Engineer: A cysteine sits in one of the helices at this site on the target, an OsmC family protein from Bacteroidota. The binder is a 91-residue minibinder.

Target sequence: MSKTTILRASIGRDTYKTTLQTDDHQLIGDEPPSSGGTNLGPDPYEFILAGLATCTAATVRMYADRKAWDLEKVELNLSLQVEKLSGTKITHIQREIQFSGNLDAEQTQRLLEIAEKCPVHRLLTHDVKIVTTLL

Starting binder: SIKKDIIDLIEDLKSALKKGPEERDMFLIEVLQFFLIVDLEQLLKEENDEEIKEVLDRFKKAVDTFSPDDEKDVDKVIKLLDQFIEIIKKN

This is the structural model for those sequences.
Amino acid sequence: MSKTTILRASIGRDTYKTTLQTDDHQLIGDEPPSSGGTNLGPDPYEFILAGLATCTAATVRMYADRKAWDLEKVELNLSLQVEKLSGTKITHIQREIQFSGNLDAEQTQRLLEIAEKCPVHRLLTHDVKIVTTLL
Amino acid sequence: SIKKDIIDLIEDLKSALKKGPEERDMFLIEVLQFFLIVDLEQLLKEENDEEIKEVLDRFKKAVDTFSPDDEKDVDKVIKLLDQFIEIIKKN
């Protein structure tokens, strides 16, 4: 088995604080008070956007570094909205990107193309199989 | 040059693919596969090479269904990478 990404999560009676743990990191998820939570961490959709944002930023940073291009900073604004069309739900994610540094137009366009090819972008736009089992 | 960048990418991608199954990093492999596609497309804009175009079409299809746990997928991608090197060094 190739290197598998693993995350363990648990929630007790504290609504809705969820402890998340990877090999080296612990994170907290929750819900806002308007949804009955305690706002101790991001909600589930915010975690999805965070995954896309970090993947986009790291992928762009890695490409620019391999090219020795002067990319100083990548700034991202993301939003997620669910729309109903003819009885079907469509999820829209907007990803706004700003590059800072001494970059020409060709370099900027190439970095934009790279941002659209990050692995999490592909994951979110292709079929995903989720298998649930009771332990 | 773009050709040197492509060769460096291919060597790094081959190195990532040739690691043992438990050490293959899917994030790194996917990223390098995408970088290679982008750079090969840029090469085609500058030097319209039909051999590169044909191998790139096959590479894109292989990447689309790639699994680092399937040794047949790994072998197929490595063969395509070797074909890119052969074509680039021939020209």

What does the binder face?

Analyst: The target's C55 lies among helical residues that include the nonpolar M62, I114 and P119 and the basic R66, K67, R110 and R122. The site also takes in its N-terminal loop, M1 to K3. Every structure and effect here is computed, with no confirmation by experiment.

Engineer: What does P21→V/F27→Y do to the binder? Its loop residue P21 shares a backbone hydrogen bond with target S2, and F27 in helix 2 rests on target P119.

Analyst: Predicted affinity is higher, making this variant the current lead. V21 lies against target M1, Y27 reaches C55 as well as P119, and binder D25 picks up target K3. The broader coverage may help, but neither change can be credited alone.

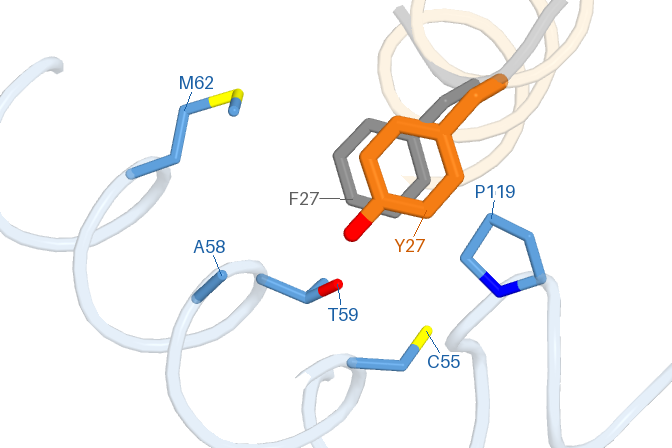
F27→Y near target C55, M62 and P119, with the old side chain gray, the new one orange and target residues blue. In every panel, a dashed line is a polar contact in that particular model; a bond that most other predictions lack is treated as absent in the text.

Engineer: And E30→F? That helix 2 glutamate touches target P119 and forms a salt bridge with R122.

Analyst: Predicted affinity is much lower. The ring keeps P119 but cannot pair with the arginine, and binder Y27 slips off target C55. Lost charge pairing and added bulk probably both cost.

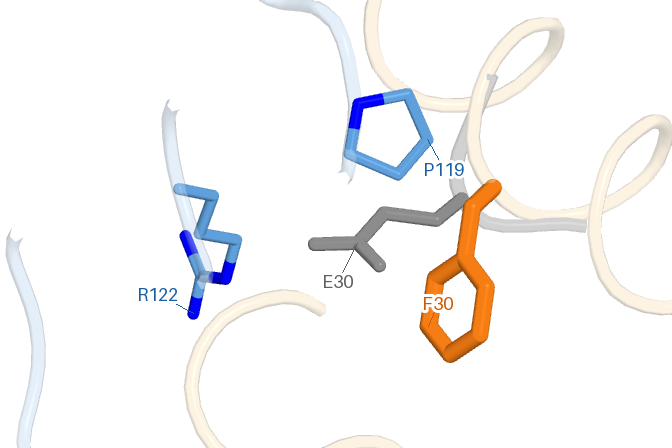
E30→F beside target P119 and R122.

Engineer: What about F35→A/D39→E in helix 2? F35 sits among target T59, M62, Y63, R66 and I114, while D39 hydrogen-bonds to Y63 and pairs with K67.

Analyst: The variant has far lower predicted affinity. E39 keeps those polar links and adds target R110, but A35 only grazes Y63 and I114. The space left by the ring is the likelier cause, though the changes come together.

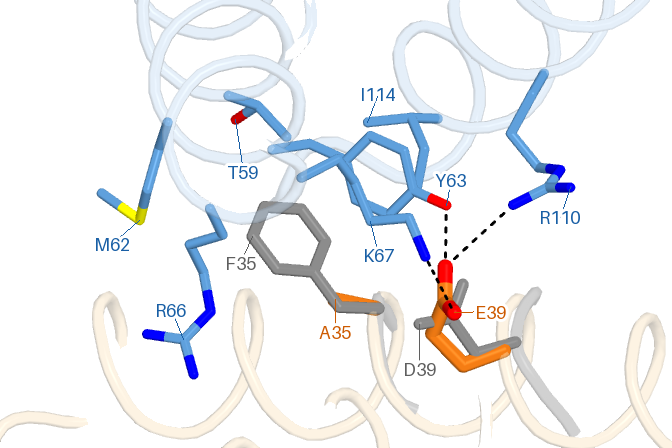
F35→A/D39→E with target M62, Y63, K67, R110 and I114.

Engineer: How does V31→I fare? The helix 2 valine contacts target P119.

Analyst: Predicted affinity is higher, and the current lead now carries I31. It spans target M62 and P119, so the extra carbon probably fills a nonpolar gap between them.

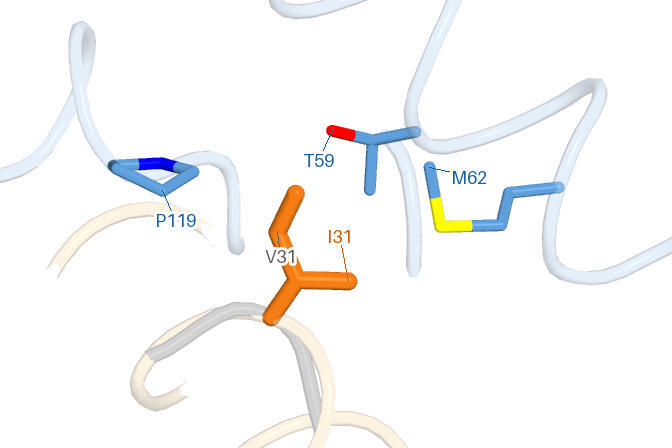
V31→I with target T59, M62 and P119.

Engineer: Suppose the change is E30→G, at the glutamate meeting target P119 and R122.

Analyst: That gives lower predicted affinity. Glycine holds no lasting contact and may also loosen the helix. Both replacements lose the salt bridge, which suggests the charge matters, while phenylalanine's larger loss hints at an added penalty for bulk.

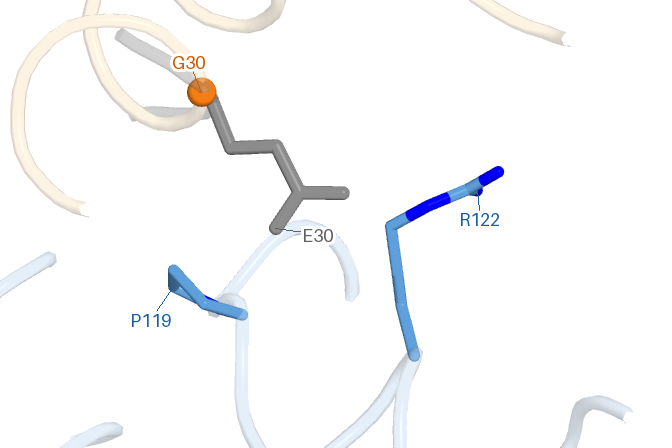
E30→G near target P119 and R122.

Engineer: Take R24→Q/Y27→I/F34→L. Loop residue R24 bonds backbone to backbone with target K3, Y27 covers C55 and P119, and F34 in helix 2 leans on K117.

Analyst: Predicted affinity ends up much lower. L34 touches target K117 and R122, but I27 loses hold of the target, Q24 only brushes K3, and binder D25 lets go of K3. Losing the aromatic ring at 27, the loop's grip or both could explain it.

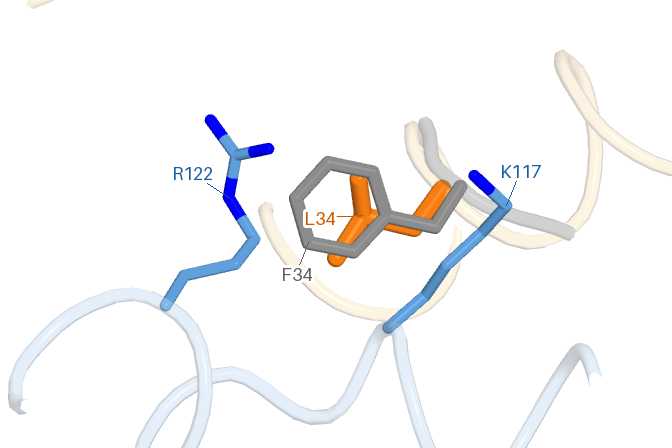
F34→L beside target K117 and R122.

Engineer: What happens with L9→I/E30→F/E41→K? L9 in helix 1 lies along target R66, E30 pairs with R122, and E41 in helix 2 has no regular partner.

Analyst: Far lower predicted affinity results. K41 gains a salt bridge to target E113, but I9 hardly reaches R66, and F30 meets P119 and R122 without a charge. E30→F is costly enough alone that this says little about the other two.

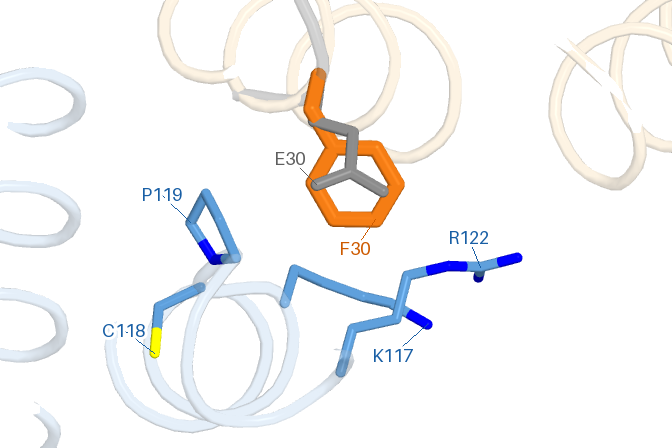
E30→F with target K117, P119 and R122.

Engineer: And L9→M/R24→I, at the leucine against target R66 and the arginine whose backbone bonds to K3?

Analyst: Here predicted affinity is sharply lower. M9 skims target Y63, R66 and K67. I24 keeps the backbone bond, yet binder D25 loses target K3 and binder D69 loses some of its hold on S2. Looser contact at either helix 1 or the target's N-terminus may be responsible.

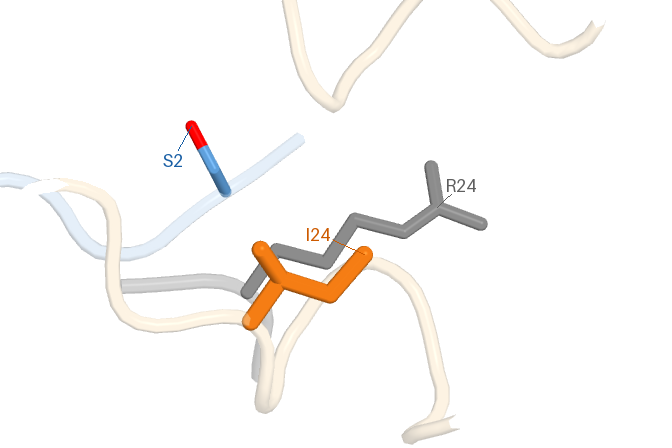
R24→I near target S2.

Engineer: What does F34→H do where the phenylalanine rests on target K117?

Analyst: Predicted affinity is about the same, so the current lead stays. H34 touches target I114 and K117 and hydrogen-bonds to the backbone of E113 and I114, while binder V38 loses K117. The new bonds bring no evident net gain.

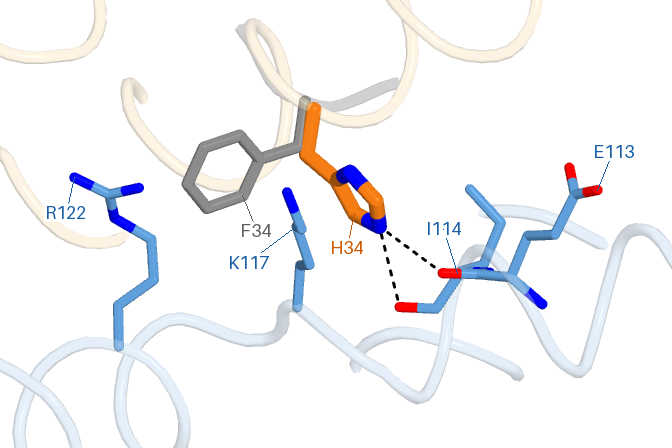
F34→H with target E113, I114 and K117.

Engineer: Then F34→E, replacing that same ring on target K117 with an acid?

Analyst: Predicted affinity is again essentially unchanged. E34 lies against the lysine without forming a salt bridge. The position apparently does not need an aromatic side chain.

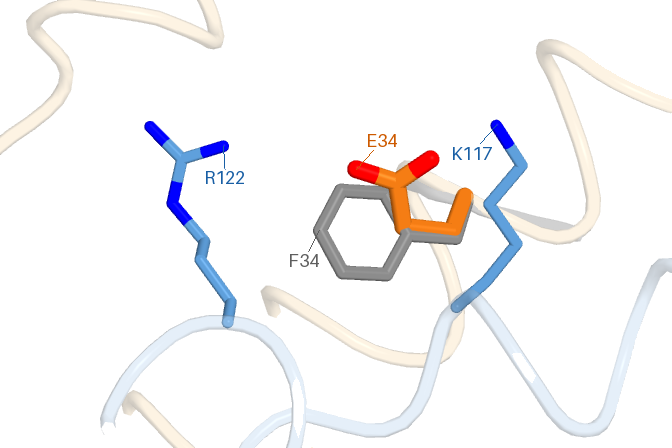
F34→E beside target K117 and R122.

Engineer: Consider D8→S/V21→P/I31→V. D8 in helix 1 grazes target R66, V21 contacts M1, and I31 spans M62 and P119.

Analyst: This variant has lower predicted affinity. S8 still grazes target R66, P21 only brushes M1 and S2, and V31 gives up M62. That fits the earlier gain from isoleucine alone, though the other changes may contribute.

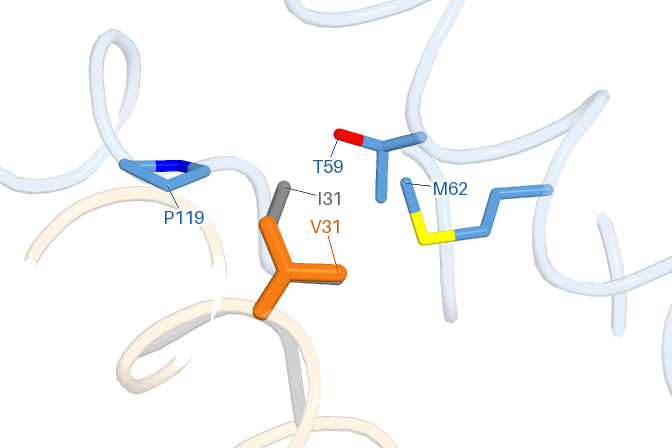
I31→V with target T59, M62 and P119.

Engineer: How about Y27→W, where the tyrosine covers target C55 and P119?

Analyst: Predicted affinity comes out lower. W27 keeps target P119 and reaches A58 and M62, but leaves C55, and binder D39 sits less closely against target Y63. The larger ring may fit less well and nudge the helix.

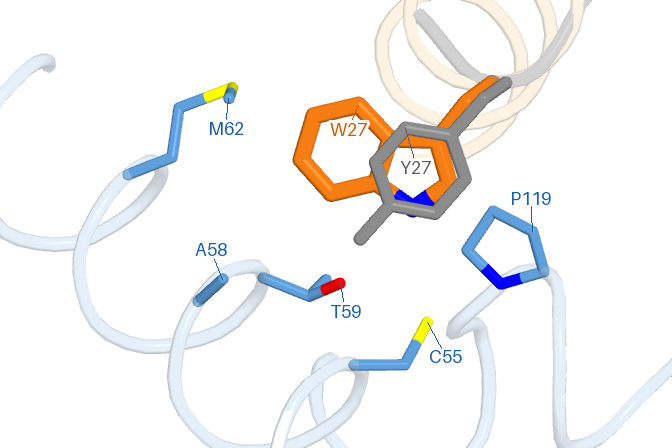
Y27→W among target C55, A58, M62 and P119.

Engineer: And Q42→E? That helix 2 glutamine lies against target R110.

Analyst: There is no real shift in predicted affinity, and Q42 stays. E42 forms a salt bridge with target R110 but also approaches E106 and E113, so attraction and repulsion plausibly cancel.

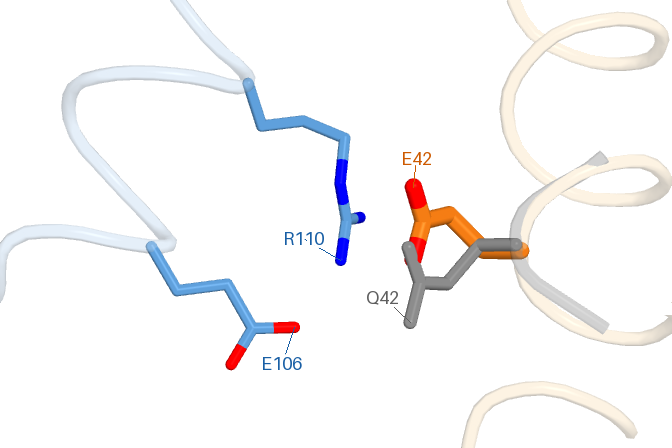
Q42→E with target E106 and R110.

Engineer: What of R24→Q/F35→L/D69→S? R24 has its backbone bond to target K3, F35 nestles between T59, M62, Y63, R66 and I114, and loop residue D69 touches M1 and hydrogen-bonds to S2.

Analyst: Predicted affinity is lower by a wide margin. Q24 keeps its bond, but L35 misses target T59 and R66, S69 retains only M1, and binder D25 loses K3. The helical patch and the N-terminal contacts both thin out, so the cost cannot be assigned.

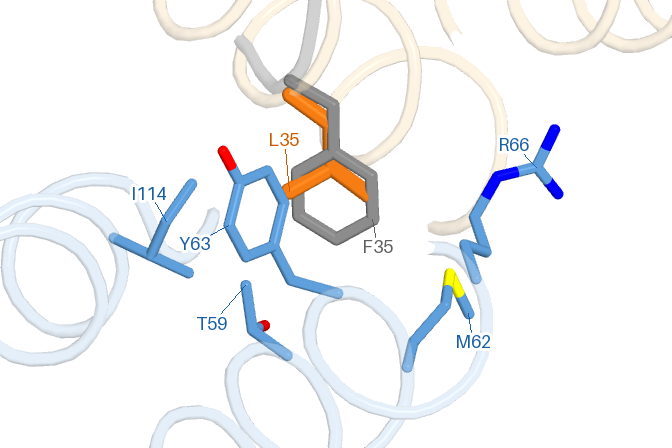
F35→L among target T59, M62, Y63, R66 and I114.

Engineer: Take G20→P/E23→Q/F34→G. The two loop residues make no sustained contact, and F34 rests on target K117.

Analyst: Predicted affinity is higher, and all three changes enter the current lead. P20 and Q23 stay clear of the target, and G34 scarcely meets K117, so contacts do not explain the gain. Proline might stiffen the loop, but no variant isolates that.

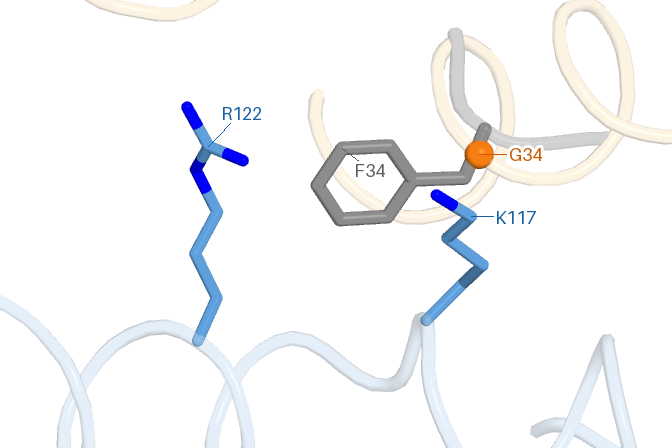
F34→G near target K117 and R122.

Engineer: What about E22→Y/D64→S/P68→M? In the loops, E22 brushes target M1, S2 and K3, and P68 lies on S2. D64 in helix 3 pairs with R122.

Analyst: The result is lower predicted affinity. Y22 remains marginal, S64 and M68 disengage, and binder D69 loses target M1. The missing salt bridge and reduced N-terminal contact are both plausible causes.

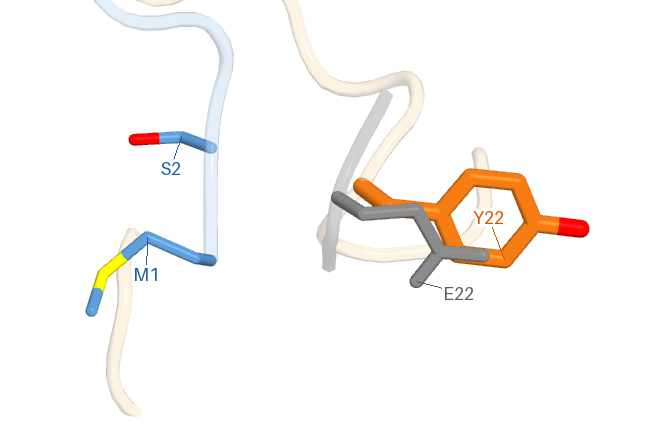
E22→Y beside target M1 and S2.

Engineer: And D5→E/E30→I/D39→Y? D5 in helix 1 pairs with target K67, E30 with R122, and D39 with K67 while hydrogen-bonding to Y63.

Analyst: Predicted affinity is substantially lower. E5 keeps its salt bridge, but I30 and Y39 touch their old partners without the polar links, and binder D64 also loses its bridge to target R122. Stripping acids from this basic surface is the probable cost.

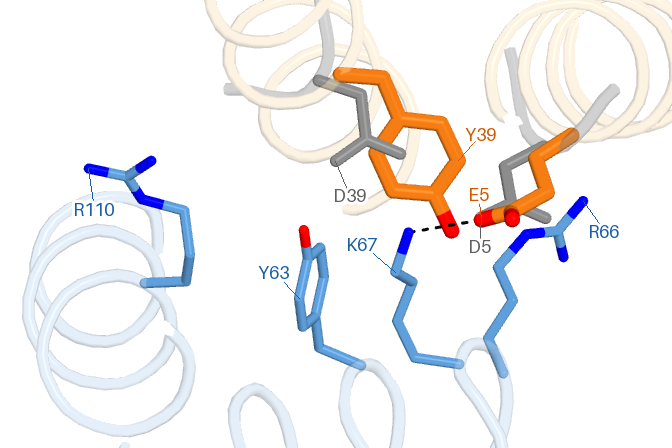
D5→E/D39→Y with target Y63, R66, K67 and R110.

Engineer: How does G34→N do, given that the glycine only skims target K117?

Analyst: Predicted affinity holds about level, so G34 remains. N34 lies against target K117 and hydrogen-bonds to its backbone, while binder E41 comes near the like-charged target E113. As with histidine, extra bonding here yields no clear benefit.

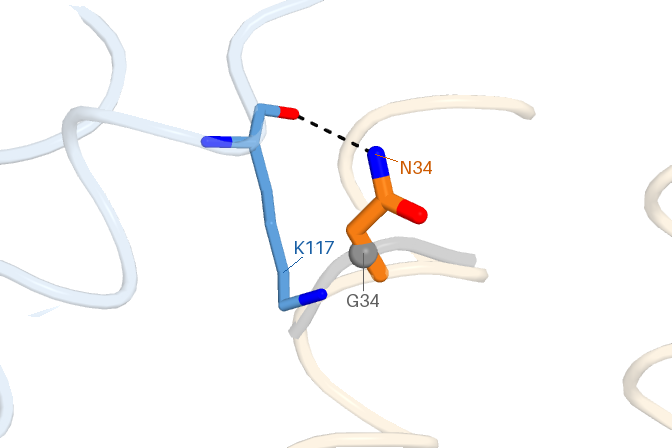
G34→N beside target K117.

Engineer: What does V21→F/D64→E/P68→D give? V21 contacts target M1 and S2, D64 pairs with R122, and P68 touches S2.

Analyst: It gives lower predicted affinity. F21 and D68 keep those contacts, but E64 trades the salt bridge for a backbone hydrogen bond. Binder R24 and D25 lose target K3, and binder D69 loses its bond to the backbone of target S2. These polar losses may account for it.

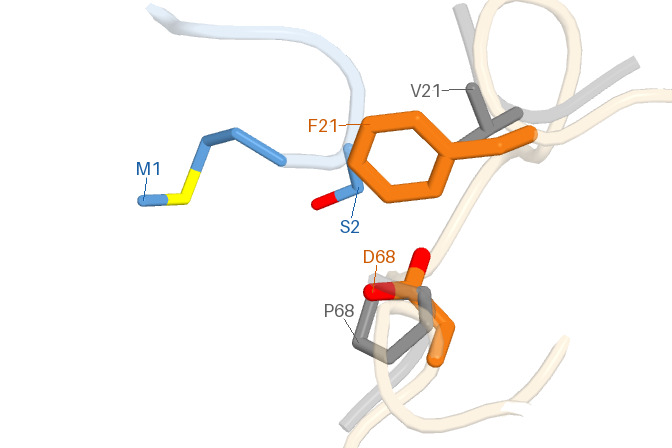
V21→F/P68→D with target M1 and S2.

Engineer: Which design comes out best overall?

Analyst: The one carrying G20→P/P21→V/E23→Q/F27→Y/V31→I/F34→G. Its predicted affinity is much higher than the starting binder's, and its interface is modelled with confidence.

Final binder: SIKKDIIDLIEDLKSALKKPVEQRDMYLIEILQGFLIVDLEQLLKEENDEEIKEVLDRFKKAVDTFSPDDEKDVDKVIKLLDQFIEIIKKN

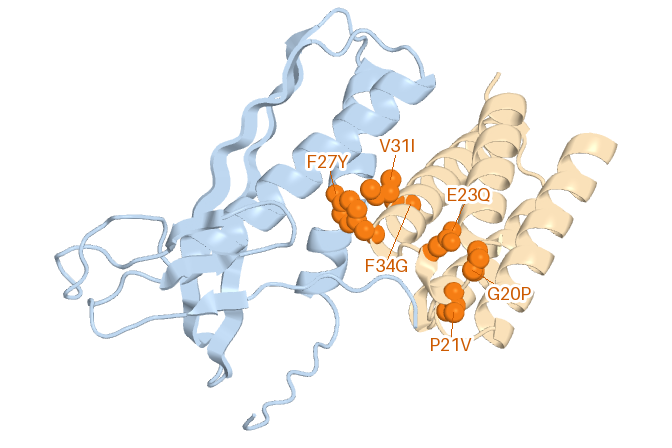
The whole final complex, with the target pale blue, the binder pale orange and side chains that differ from the start as orange spheres.

Engineer: So what does this target want from a binder?

Analyst: The predictions favor a well-fitted nonpolar center on helix 2. That means tyrosine rather than tryptophan at 27 against target C55 and P119, and isoleucine at 31 across M62 and P119. Phenylalanine at 35 covers the patch around M62, Y63 and I114, although smaller residues there appear only alongside other changes.

Around that center, they favor acids facing the target's basic residues, most clearly binder E30 against target R122. Binder D64 shares that arginine, D5 and D39 pair with target K67, and D12 pairs with R66. Binder V21, R24, D25, P68 and D69 hold the target's N-terminal loop, with support that comes only from combined changes.

Binder position 34 tolerates varied side chains, and an acid at 42 gains nothing beside target E106 and E113. The predictions argue against removing the charge at 30, shrinking 35, oversizing 27 or loosening the hold on the target's N-terminus.